Q: A histidine sits on a helix in this site, facing the antibody's third heavy-chain loop. The target is a glycosyltransferase 2-like domain-containing protein from a marine sediment metagenome.

Target: MDCDEQHEPELIPQFFKEITTEKFDIVSGSRYLSPQRQTDSPPKDRYLINHQITKLINHITNFGLTDSFCGFKIYRVESLKKLELTEKGYGLPLQLWVQAYKNNLTVKELPVSMIYKDKNRTFGNYLDNPETRLKYYQKIIDNEVKKCLIY

Starting Fv: VH: EVQLVESGGGLVQPGGSLRLSCVASGLTQSYADMSWVRQAPGKGLEWVSAIGPIRGPAYYSDSVKGRFTISRDSSMNTLYLQMDSLRVEDTAVYFCARDKITLEATERQPSIPLAYWGQGTLVTVSS VL: QSVVTQPPSVSAAPGQKVTISCSGGSFNNPETQLSWYQQLPGTAPKLLIYDYNKRASGIPDRFSGSKSGTSATLDITGLQTGDEADYYCGTRYLSSHSEVFGGGTKLTVL

The two are predicted to dock like this:
């Protein structure tokens, strides 16, 4: 689980059921899957970037994700062994999805709540630039796809 | 700049086979779809086939399904179209095309369909 | 997935405006996208407009696109003799990665 985000630990049994009973390889939370669980609005630039990158991931993988960046995930252990996750921070989920697709892993999303206690948190500098951040994520995805083009 | 160059066209008898190639250069993205589009003499454009980047899910028009196979050699940036059981109605110029992916904040969708095109290669199926 | 229909030909004098239609699609469906392609005589097609109204890189703003329900249009203003070409609409269905082209429209500049 991503320790930088607030999560609902009471959902863990439901996530575990999808792995054990329904036999999915990866079960990921989604902050955007259910309107009833949206308790806060995300910062505008974070939402737009996450949405665009999720669309790119879906274009590549056909997983139909709604939230490619959610840190609340559970994995089947055998499936996790097939992955070689080397990215840190926000690059990790992007690497994950490309490799999951390469390894023909099955995925499911479940709703999770989004809680933003400090909506004024911003760095207000060039590092917060949405265009620069989007290009950074695109490069991570591109590099990972290149590593998977070994057919 | 992105360039696509097709080759492998020629004259073949009905029931015969040909393999088309498309070599891409100047690529800045690894994850865009590539496609074949054909145009019979004096006719319009017809989508033939497309292939994705990683596991290469292949997609075919009904007119060629079961006879044509699209494939990709990512190490050589080369797209292939294996054409078997050719028919007279397969006579056409075959174009290689590639999508462009853009994620600018104003874009509704990530894919710009068939943004790059090759010059085409002529396939003639005749006795 | 819908067949789209274009007029077989249109014509106008230099400097005038033409409108080319592409009809019969489901252009309110969020999974679809429509593009316009120009094919000059003896050449490969070239992308003009994507996602109904967005110009491809390097395309002058005298080319524009729009949509309404089941119809999309390509407008060309300030016609030049070099605009004489065949014009195709193409509909992309995102989930199937497939493309459906219209029959093409021959533009003659008189």
């Amino acid at each position: 689980m991503d320790c930088d985000e607030q999560h609902e630990p009471e959902l863990i049994p439901q996530f575990f059921k999808e792995i054990t009973t329904e036999k999915f390889d990866i079960v990921s939370g989604s902050r955007y899957l259910s309107p009833q669980r949206q308790t806060d609005s995300p910062p505008k630039d974070r939402y737009l970037i996450n949405h665009q990158i999720t669309k790119l991931i879906n274009h590549i993988t056909n997983f139909g994700l709604t939230d490619s960046f959610c840190g609340f995930k559970i994995y089947r252990v055998e499936s996790l062994k097939k992955l070689e996750l080397t990215e840190k921070g926000y690059g990790l989920p992007l690497q994950l999805w490309v490799q999951a697709y390469k390894n023909n892993l099955t995925v499911k999303e479940l709703p999770v709540s989004m809680i933003y206690k400090d909506k004024n948190r911003t760095f207000g500098n060039y590092l917060d630039n949405p265009e620069t951040r989007l290009k950074y994520y695109q490069k991570i995805i591109d590099n990972e796809v290149k590593k998977c083009l070994i057919y | 700049e992105v360039q696509l160059v097709e080759s492998g066209g020629g004259l073949v008898q009905p029931g015969g086979s040909l393999r088309l190639s498309c070599v891409a250069s100047g690529l800045t993205q690894s994850y865009a779809d590539m496609s074949w589009v054909r145009q019979a003499p004096g006719k319009g454009l017809e989508w033939v086939s497309a292939i994705g980047p990683i596991r290469g899910p292949a997609y075919y028009s009904d007119s060629v399904k079961g006879r044509f196979t699209i494939s990709r050699d990512s190490s050589m940036n080369t797209l292939y179209l294996q054409m078997d059981s050719l028919r007279v109605e397969d006579t056409a110029v075959y174009f290689c095309a590639r999508d462009k992916i853009t994620l600018e904040a104003t874009e509704r969708q990530p894919s710009i369909p068939l943004a790059y095109w090759g010059q085409g290669t002529l396939v003639t199926v005749s006795s | 997935q819908s067949v789209v229909t274009q007029p077989p030909s249109v014509s106008a004098a230099p400097g005038q405006k033409v409108t080319i239609s592409c009809s019969g699609g489901s252009f309110n469906n969020p999974e679809t996208q429509l593009s316009w392609y120009q094919q000059l005589p003896g050449t490969a097609p070239k992308l003009l407009i994507y996602d109904y109204n967005k110009r491809a890189s390097g395309i002058p703003d005298r080319f524009s696109g729009s949509k309404s329900g089941t119809s999309a249009t390509l407008d060309i203003t300030g016609l030049q003799t070099g605009d004489e070409a065949d014009y195709y609409c193409g509909t992309r269905y995102l989930s199937s990665h497939s493309e459906v082209f219209g029959g093409g429209t021959k533009l003659t500049v008189l």

How should I read each round?

A: Every structure and binding effect here is computed, not measured. Each variant is compared with the template, the best design so far. Antibody residues carry VH or VL and are numbered sequentially along each chain; unmarked residues are the target's.

Q: What does VL Y93M do? That tyrosine has no lasting target contact.

A: Predicted binding is essentially unchanged, so the template stays. Methionine doesn't engage the target either, which probably explains it.

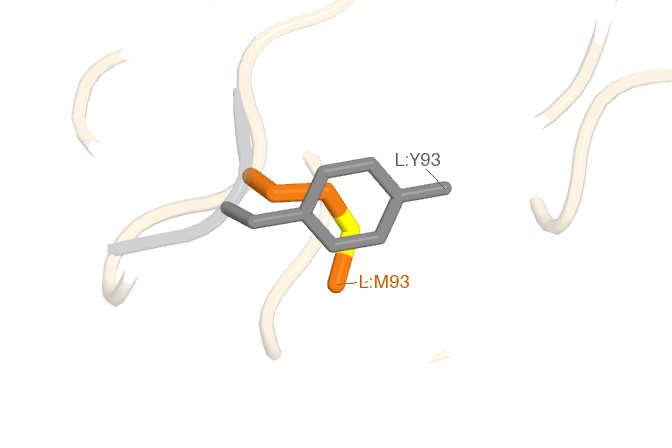
VL Y93M, old side chain gray and new orange, with no target residue (blue in other close-ups) near enough to draw. The close-ups each come from a single predicted structure, whose polar contacts are dashed; the text counts only contacts that most of the models share.

Q: And VH P110M? This CDR-H3 proline rests against K55 and H59.

A: Predicted binding is stronger, and this becomes the template. Methionine keeps both contacts and reaches L56, so its longer, flexible side chain probably covers more nonpolar helix surface. VH D33 and the VH Y31 backbone also gain hydrogen bonds to H59.

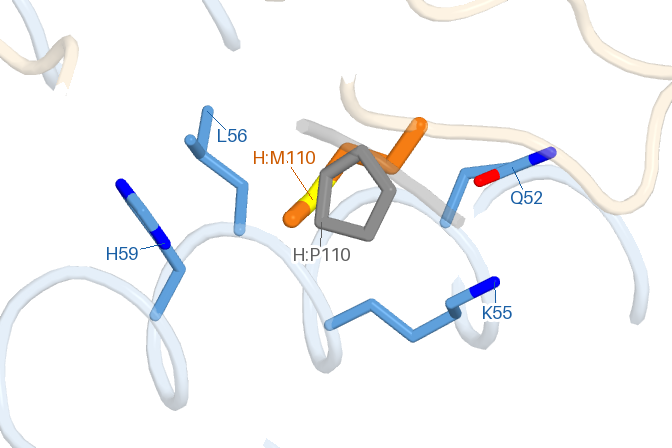
VH P110M beside Q52, K55, L56 and H59.

Q: What about VH D33Y+P57S+L103Y? The aspartate bonds to H59, the proline has no regular partner, and the leucine nestles among Q52, L56, L134 and Q138.

A: Predicted binding is far weaker, and the variant is dropped. It can't be placed reliably on the target. Bulky tyrosines may crowd the interface, but no replacement can be blamed individually.

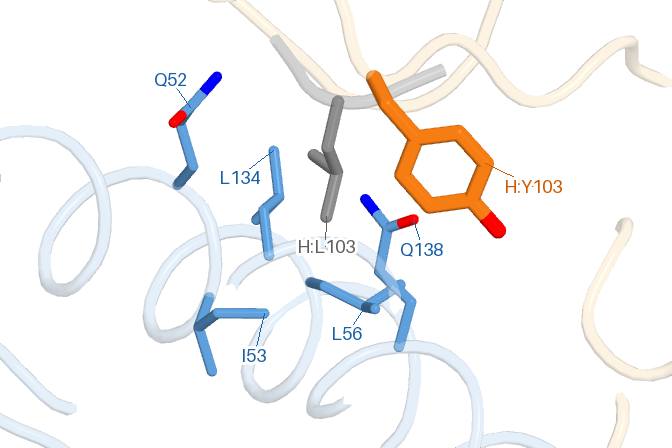
VH L103Y with Q52, L56, L134 and Q138.

Q: Suppose that leucine alone changes, as VH L103V?

A: Predicted binding is about level, and leucine stays. Valine loses L56 but retains Q52, L134 and Q138, suggesting that a smaller aliphatic group suffices.

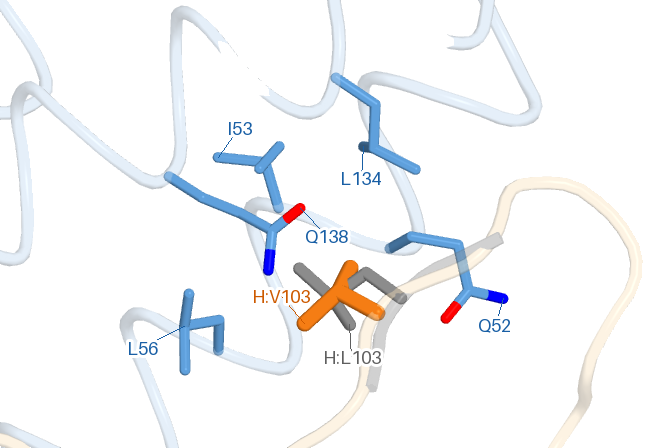
VH L103V among Q52, L56, L134 and Q138.

Q: How does VH S30P+Y31R+I101V fare? The serine hydrogen-bonds to D142 and touches V145 and K146. The tyrosine lies against L56, I60 and D142 and bonds to H59 and Q138. The isoleucine grazes L56 and H59.

A: It gives much weaker predicted binding, so the template holds. No dependable pose emerges. Proline lacks serine's hydrogen-bond donors, and arginine brings charge to a largely nonpolar patch; either could contribute.

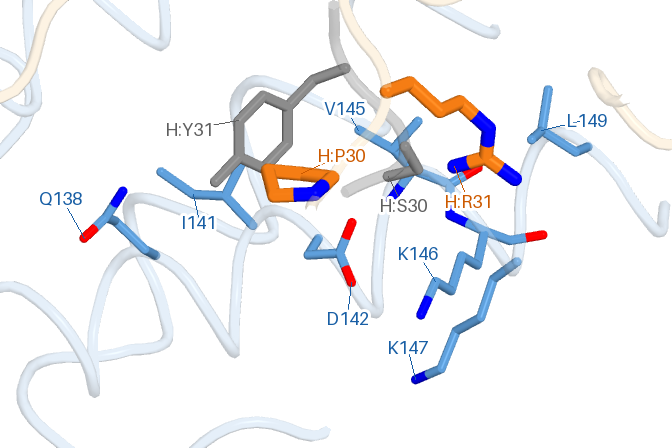
VH S30P+Y31R overlaid on the template's pose, near Q138, D142, V145 and K146.

Q: And VH D33T+Y59G+I101A? The aspartate bonds to H59, while the tyrosine brushes N62 and the isoleucine skims L56 and H59.

A: Predicted binding is far weaker, and nothing carries forward. The pose is too uncertain to read contacts from, though trimming these side chains together might remove support around H59.

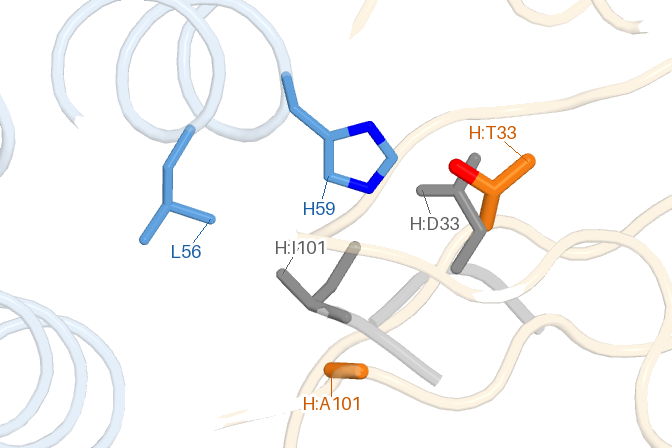
VH D33T+I101A near L56 and H59.

Q: What of VH D33T+R55Q+Y59H? Besides the same aspartate and tyrosine, it changes a CDR-H2 arginine that bonds to N104 and the backbones of Y101 and K102.

A: The template stays, because predicted binding is weaker. Threonine only grazes H59, glutamine only grazes Y101, and the new histidine finds no lasting partner. The shorter side chains probably can't reach to make the old hydrogen bonds.

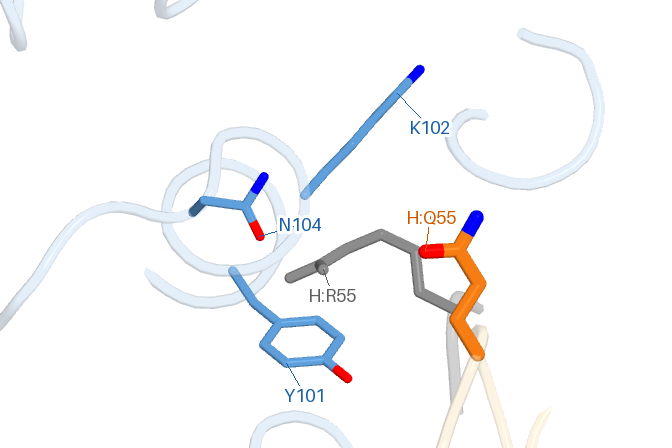
VH R55Q with Y101, K102 and N104.

Q: VH Y31F removes the hydroxyl from the CDR-H1 tyrosine that bonds to Q138. What follows?

A: Predicted binding hardly moves, and tyrosine is retained. Phenylalanine loses that bond but still covers L56, I60 and D142, so the ring seems to matter more than the hydroxyl.

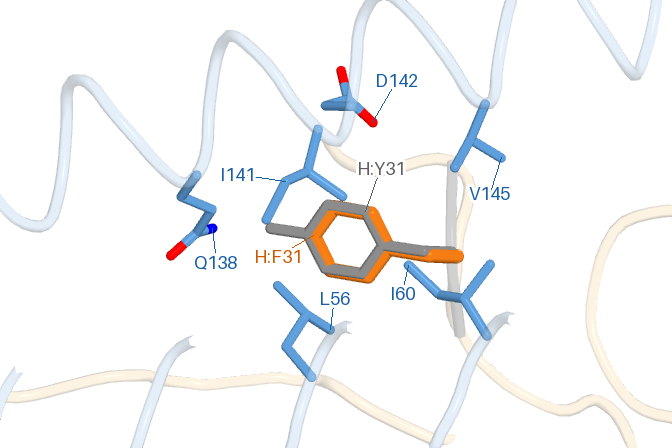
VH Y31F beside L56, I60, Q138 and D142.

Q: And within VH Y31F+A105P+M110P? The alanine touches P130 and bonds through its backbone to E131; the methionine spans K55, L56 and H59.

A: Here predicted binding is weaker, and the set is discarded. Phenylalanine packs broadly, but VH P105 trades the alanine's contacts for L134, and VH P110 misses L56. Since methionine outperformed proline earlier, that reversal is a likely contributor.

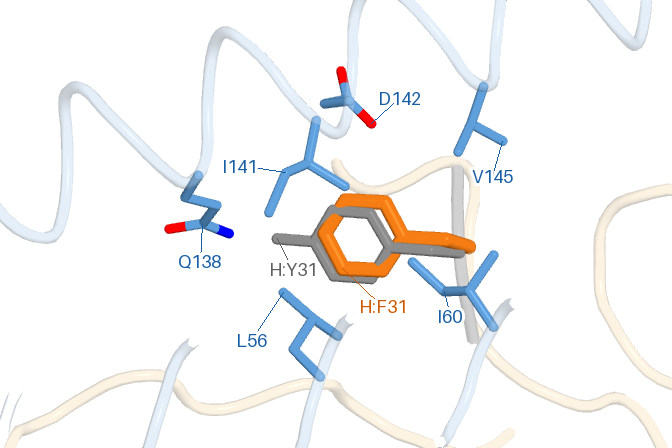
VH Y31F with L56, I60, Q138, I141, D142 and V145.

Q: What does reversing a charge with VH E107R do? The glutamate's backbone bonds to Q52.

A: It leaves predicted binding much the same and isn't adopted. Arginine makes the same backbone bond, so the side chain probably matters little.

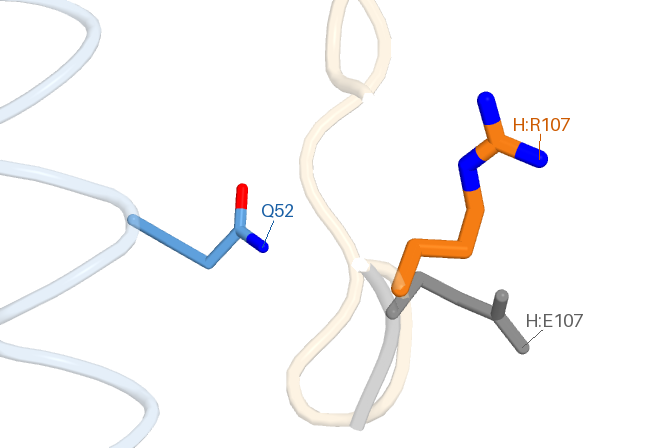
VH E107R next to Q52.

Q: How about VH I101W, where isoleucine just brushes L56 and H59?

A: Predicted binding is comparable, so isoleucine remains. Tryptophan packs against both, but VH L103 loses Q52 and VH M110 exchanges K55 for Q52. Gains and losses may cancel.

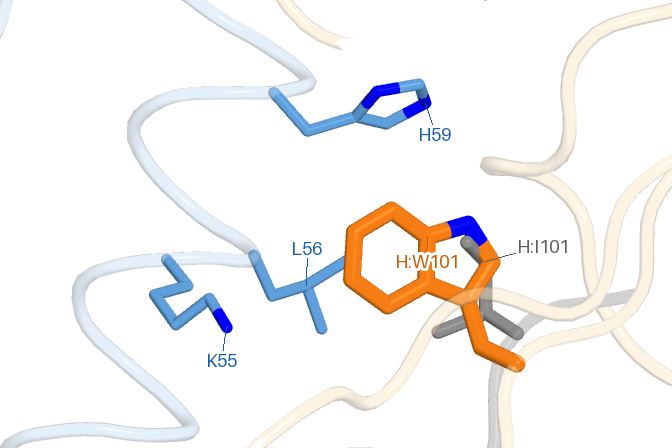
VH I101W beside K55, L56 and H59.

Q: What happens with VH A105S+R108E plus VL H97R? The alanine meets P130 and E131, the arginine's backbone bonds to K55, and the CDR-L3 histidine scarcely reaches H59.

A: Predicted binding is stronger, making this the template. VH S105 adds a side-chain hydrogen bond to E131, and VH E108 adds one to H51. VL R97 lies against H59, bonding to its backbone and to N62. These polar links plausibly help, though their contributions can't be separated.

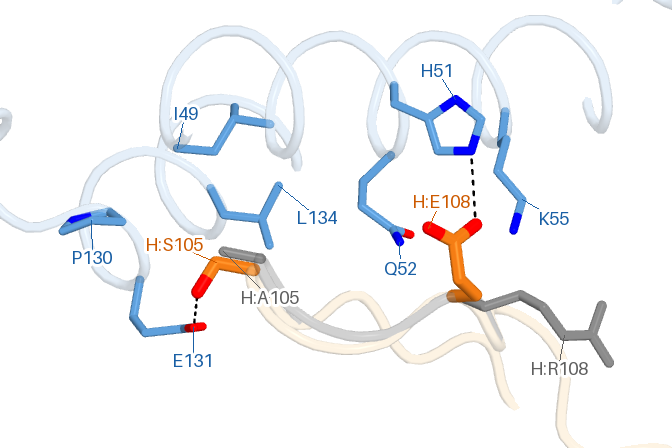
VH A105S+R108E with H51, K55, P130 and E131.

Q: And VH D33R+P53D+T106G? The aspartate bonds to H59, the proline rests on I60, and the threonine grazes E131.

A: Predicted binding comes out weaker, so the template stands. The pose shifts: VH D53 bonds to Y101, but VH R33 and VH G106 have no lasting contacts, and VH Y31 loses its bonds to H59 and Q138. Disruption around H59 may be responsible.

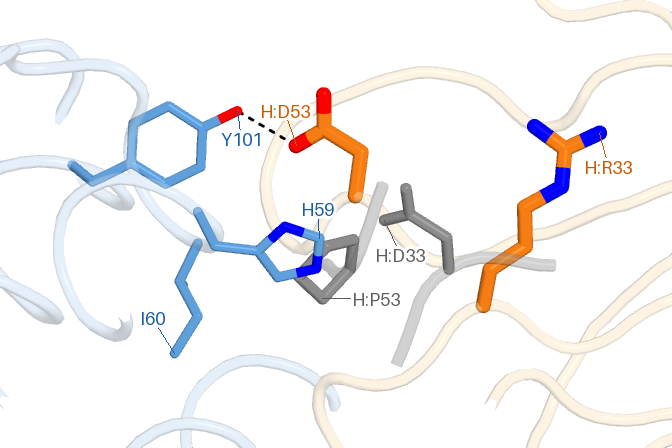
VH D33R+P53D near H59, I60 and Y101.

Q: What about VH P57T? In this template, the proline touches N62.

A: Predicted binding is weaker, and proline is kept. Threonine merely brushes Y101, while the bonds from VH G56 to Y101 and VL R97 to N62 disappear. Proline's rigidity may hold CDR-H2 in a useful shape.

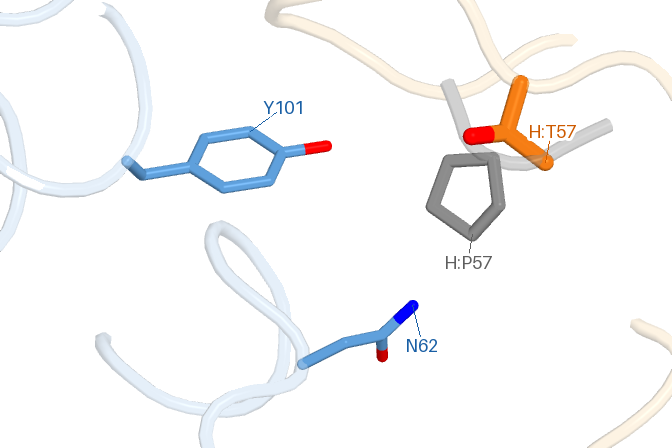
VH P57T with N62 and Y101.

Q: And VH P53K+S105F+E108D? The proline contacts I60, the serine bonds to E131, and the glutamate bonds to H51 and K55.

A: Predicted binding is stronger, and all three enter the template. VH K53 bonds to the backbones of H59 and I60 and lies against I60, Y101, I150 and Y151. VH F105 gives up the serine's bonds to cover L48, I49, P130 and E131. VH D108 keeps only the backbone bond to K55. Meanwhile, VH I54 pairs backbones with I150. Added nonpolar burial and lysine's reach probably outweigh the lost bonds, but no replacement is tested alone.

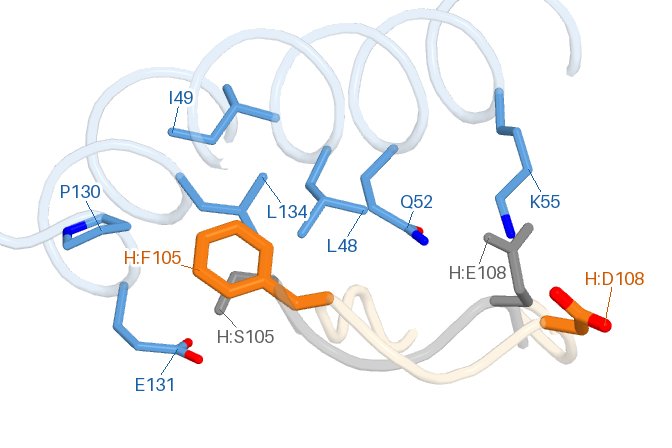
VH S105F+E108D with L48, I49, K55, P130 and E131.

Q: Which design is best overall?

A: The one carrying VH P53K+A105F+R108D+P110M plus VL H97R. Its predicted binding is far stronger than the starting design's, with moderate confidence in the modelled interface.

Final Fv: VH: EVQLVESGGGLVQPGGSLRLSCVASGLTQSYADMSWVRQAPGKGLEWVSAIGKIRGPAYYSDSVKGRFTISRDSSMNTLYLQMDSLRVEDTAVYFCARDKITLEFTEDQMSIPLAYWGQGTLVTVSS VL: QSVVTQPPSVSAAPGQKVTISCSGGSFNNPETQLSWYQQLPGTAPKLLIYDYNKRASGIPDRFSGSKSGTSATLDITGLQTGDEADYYCGTRYLSSRSEVFGGGTKLTVL

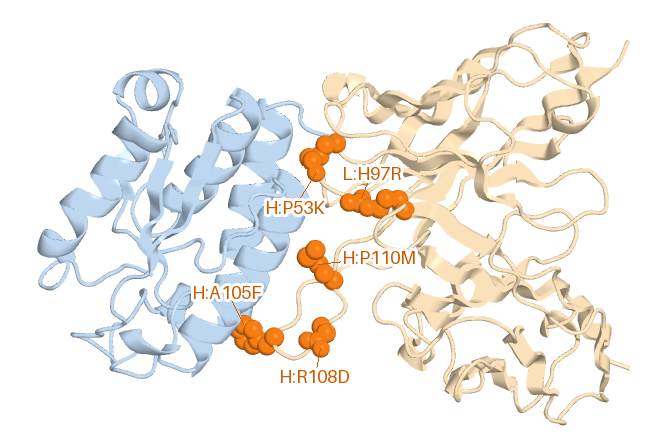
The final complex, target pale blue and binder pale orange, with side chains that differ from the start as orange spheres.

Q: So what does this target want from a binder?

A: The predictions favor nonpolar cover along the helix bearing L56, H59 and I60: methionine at VH 110, the only gain traced to a single replacement, an aromatic ring at VH 31, and leucine or valine at VH 103. Around these, they favor hydrogen bonds from VH S30 to D142 and from the long VH R55 to Y101, K102 and N104. VH K53, VH F105, an acid at VH 108 and VL R97 are supported only in combinations.

They disfavor proline at VH 110 and threonine in place of VH P57. Every set that replaces VH D33 also weakens predicted binding, as does the set with VH S30P+Y31R, so those changes are best avoided, although their individual effects remain unknown.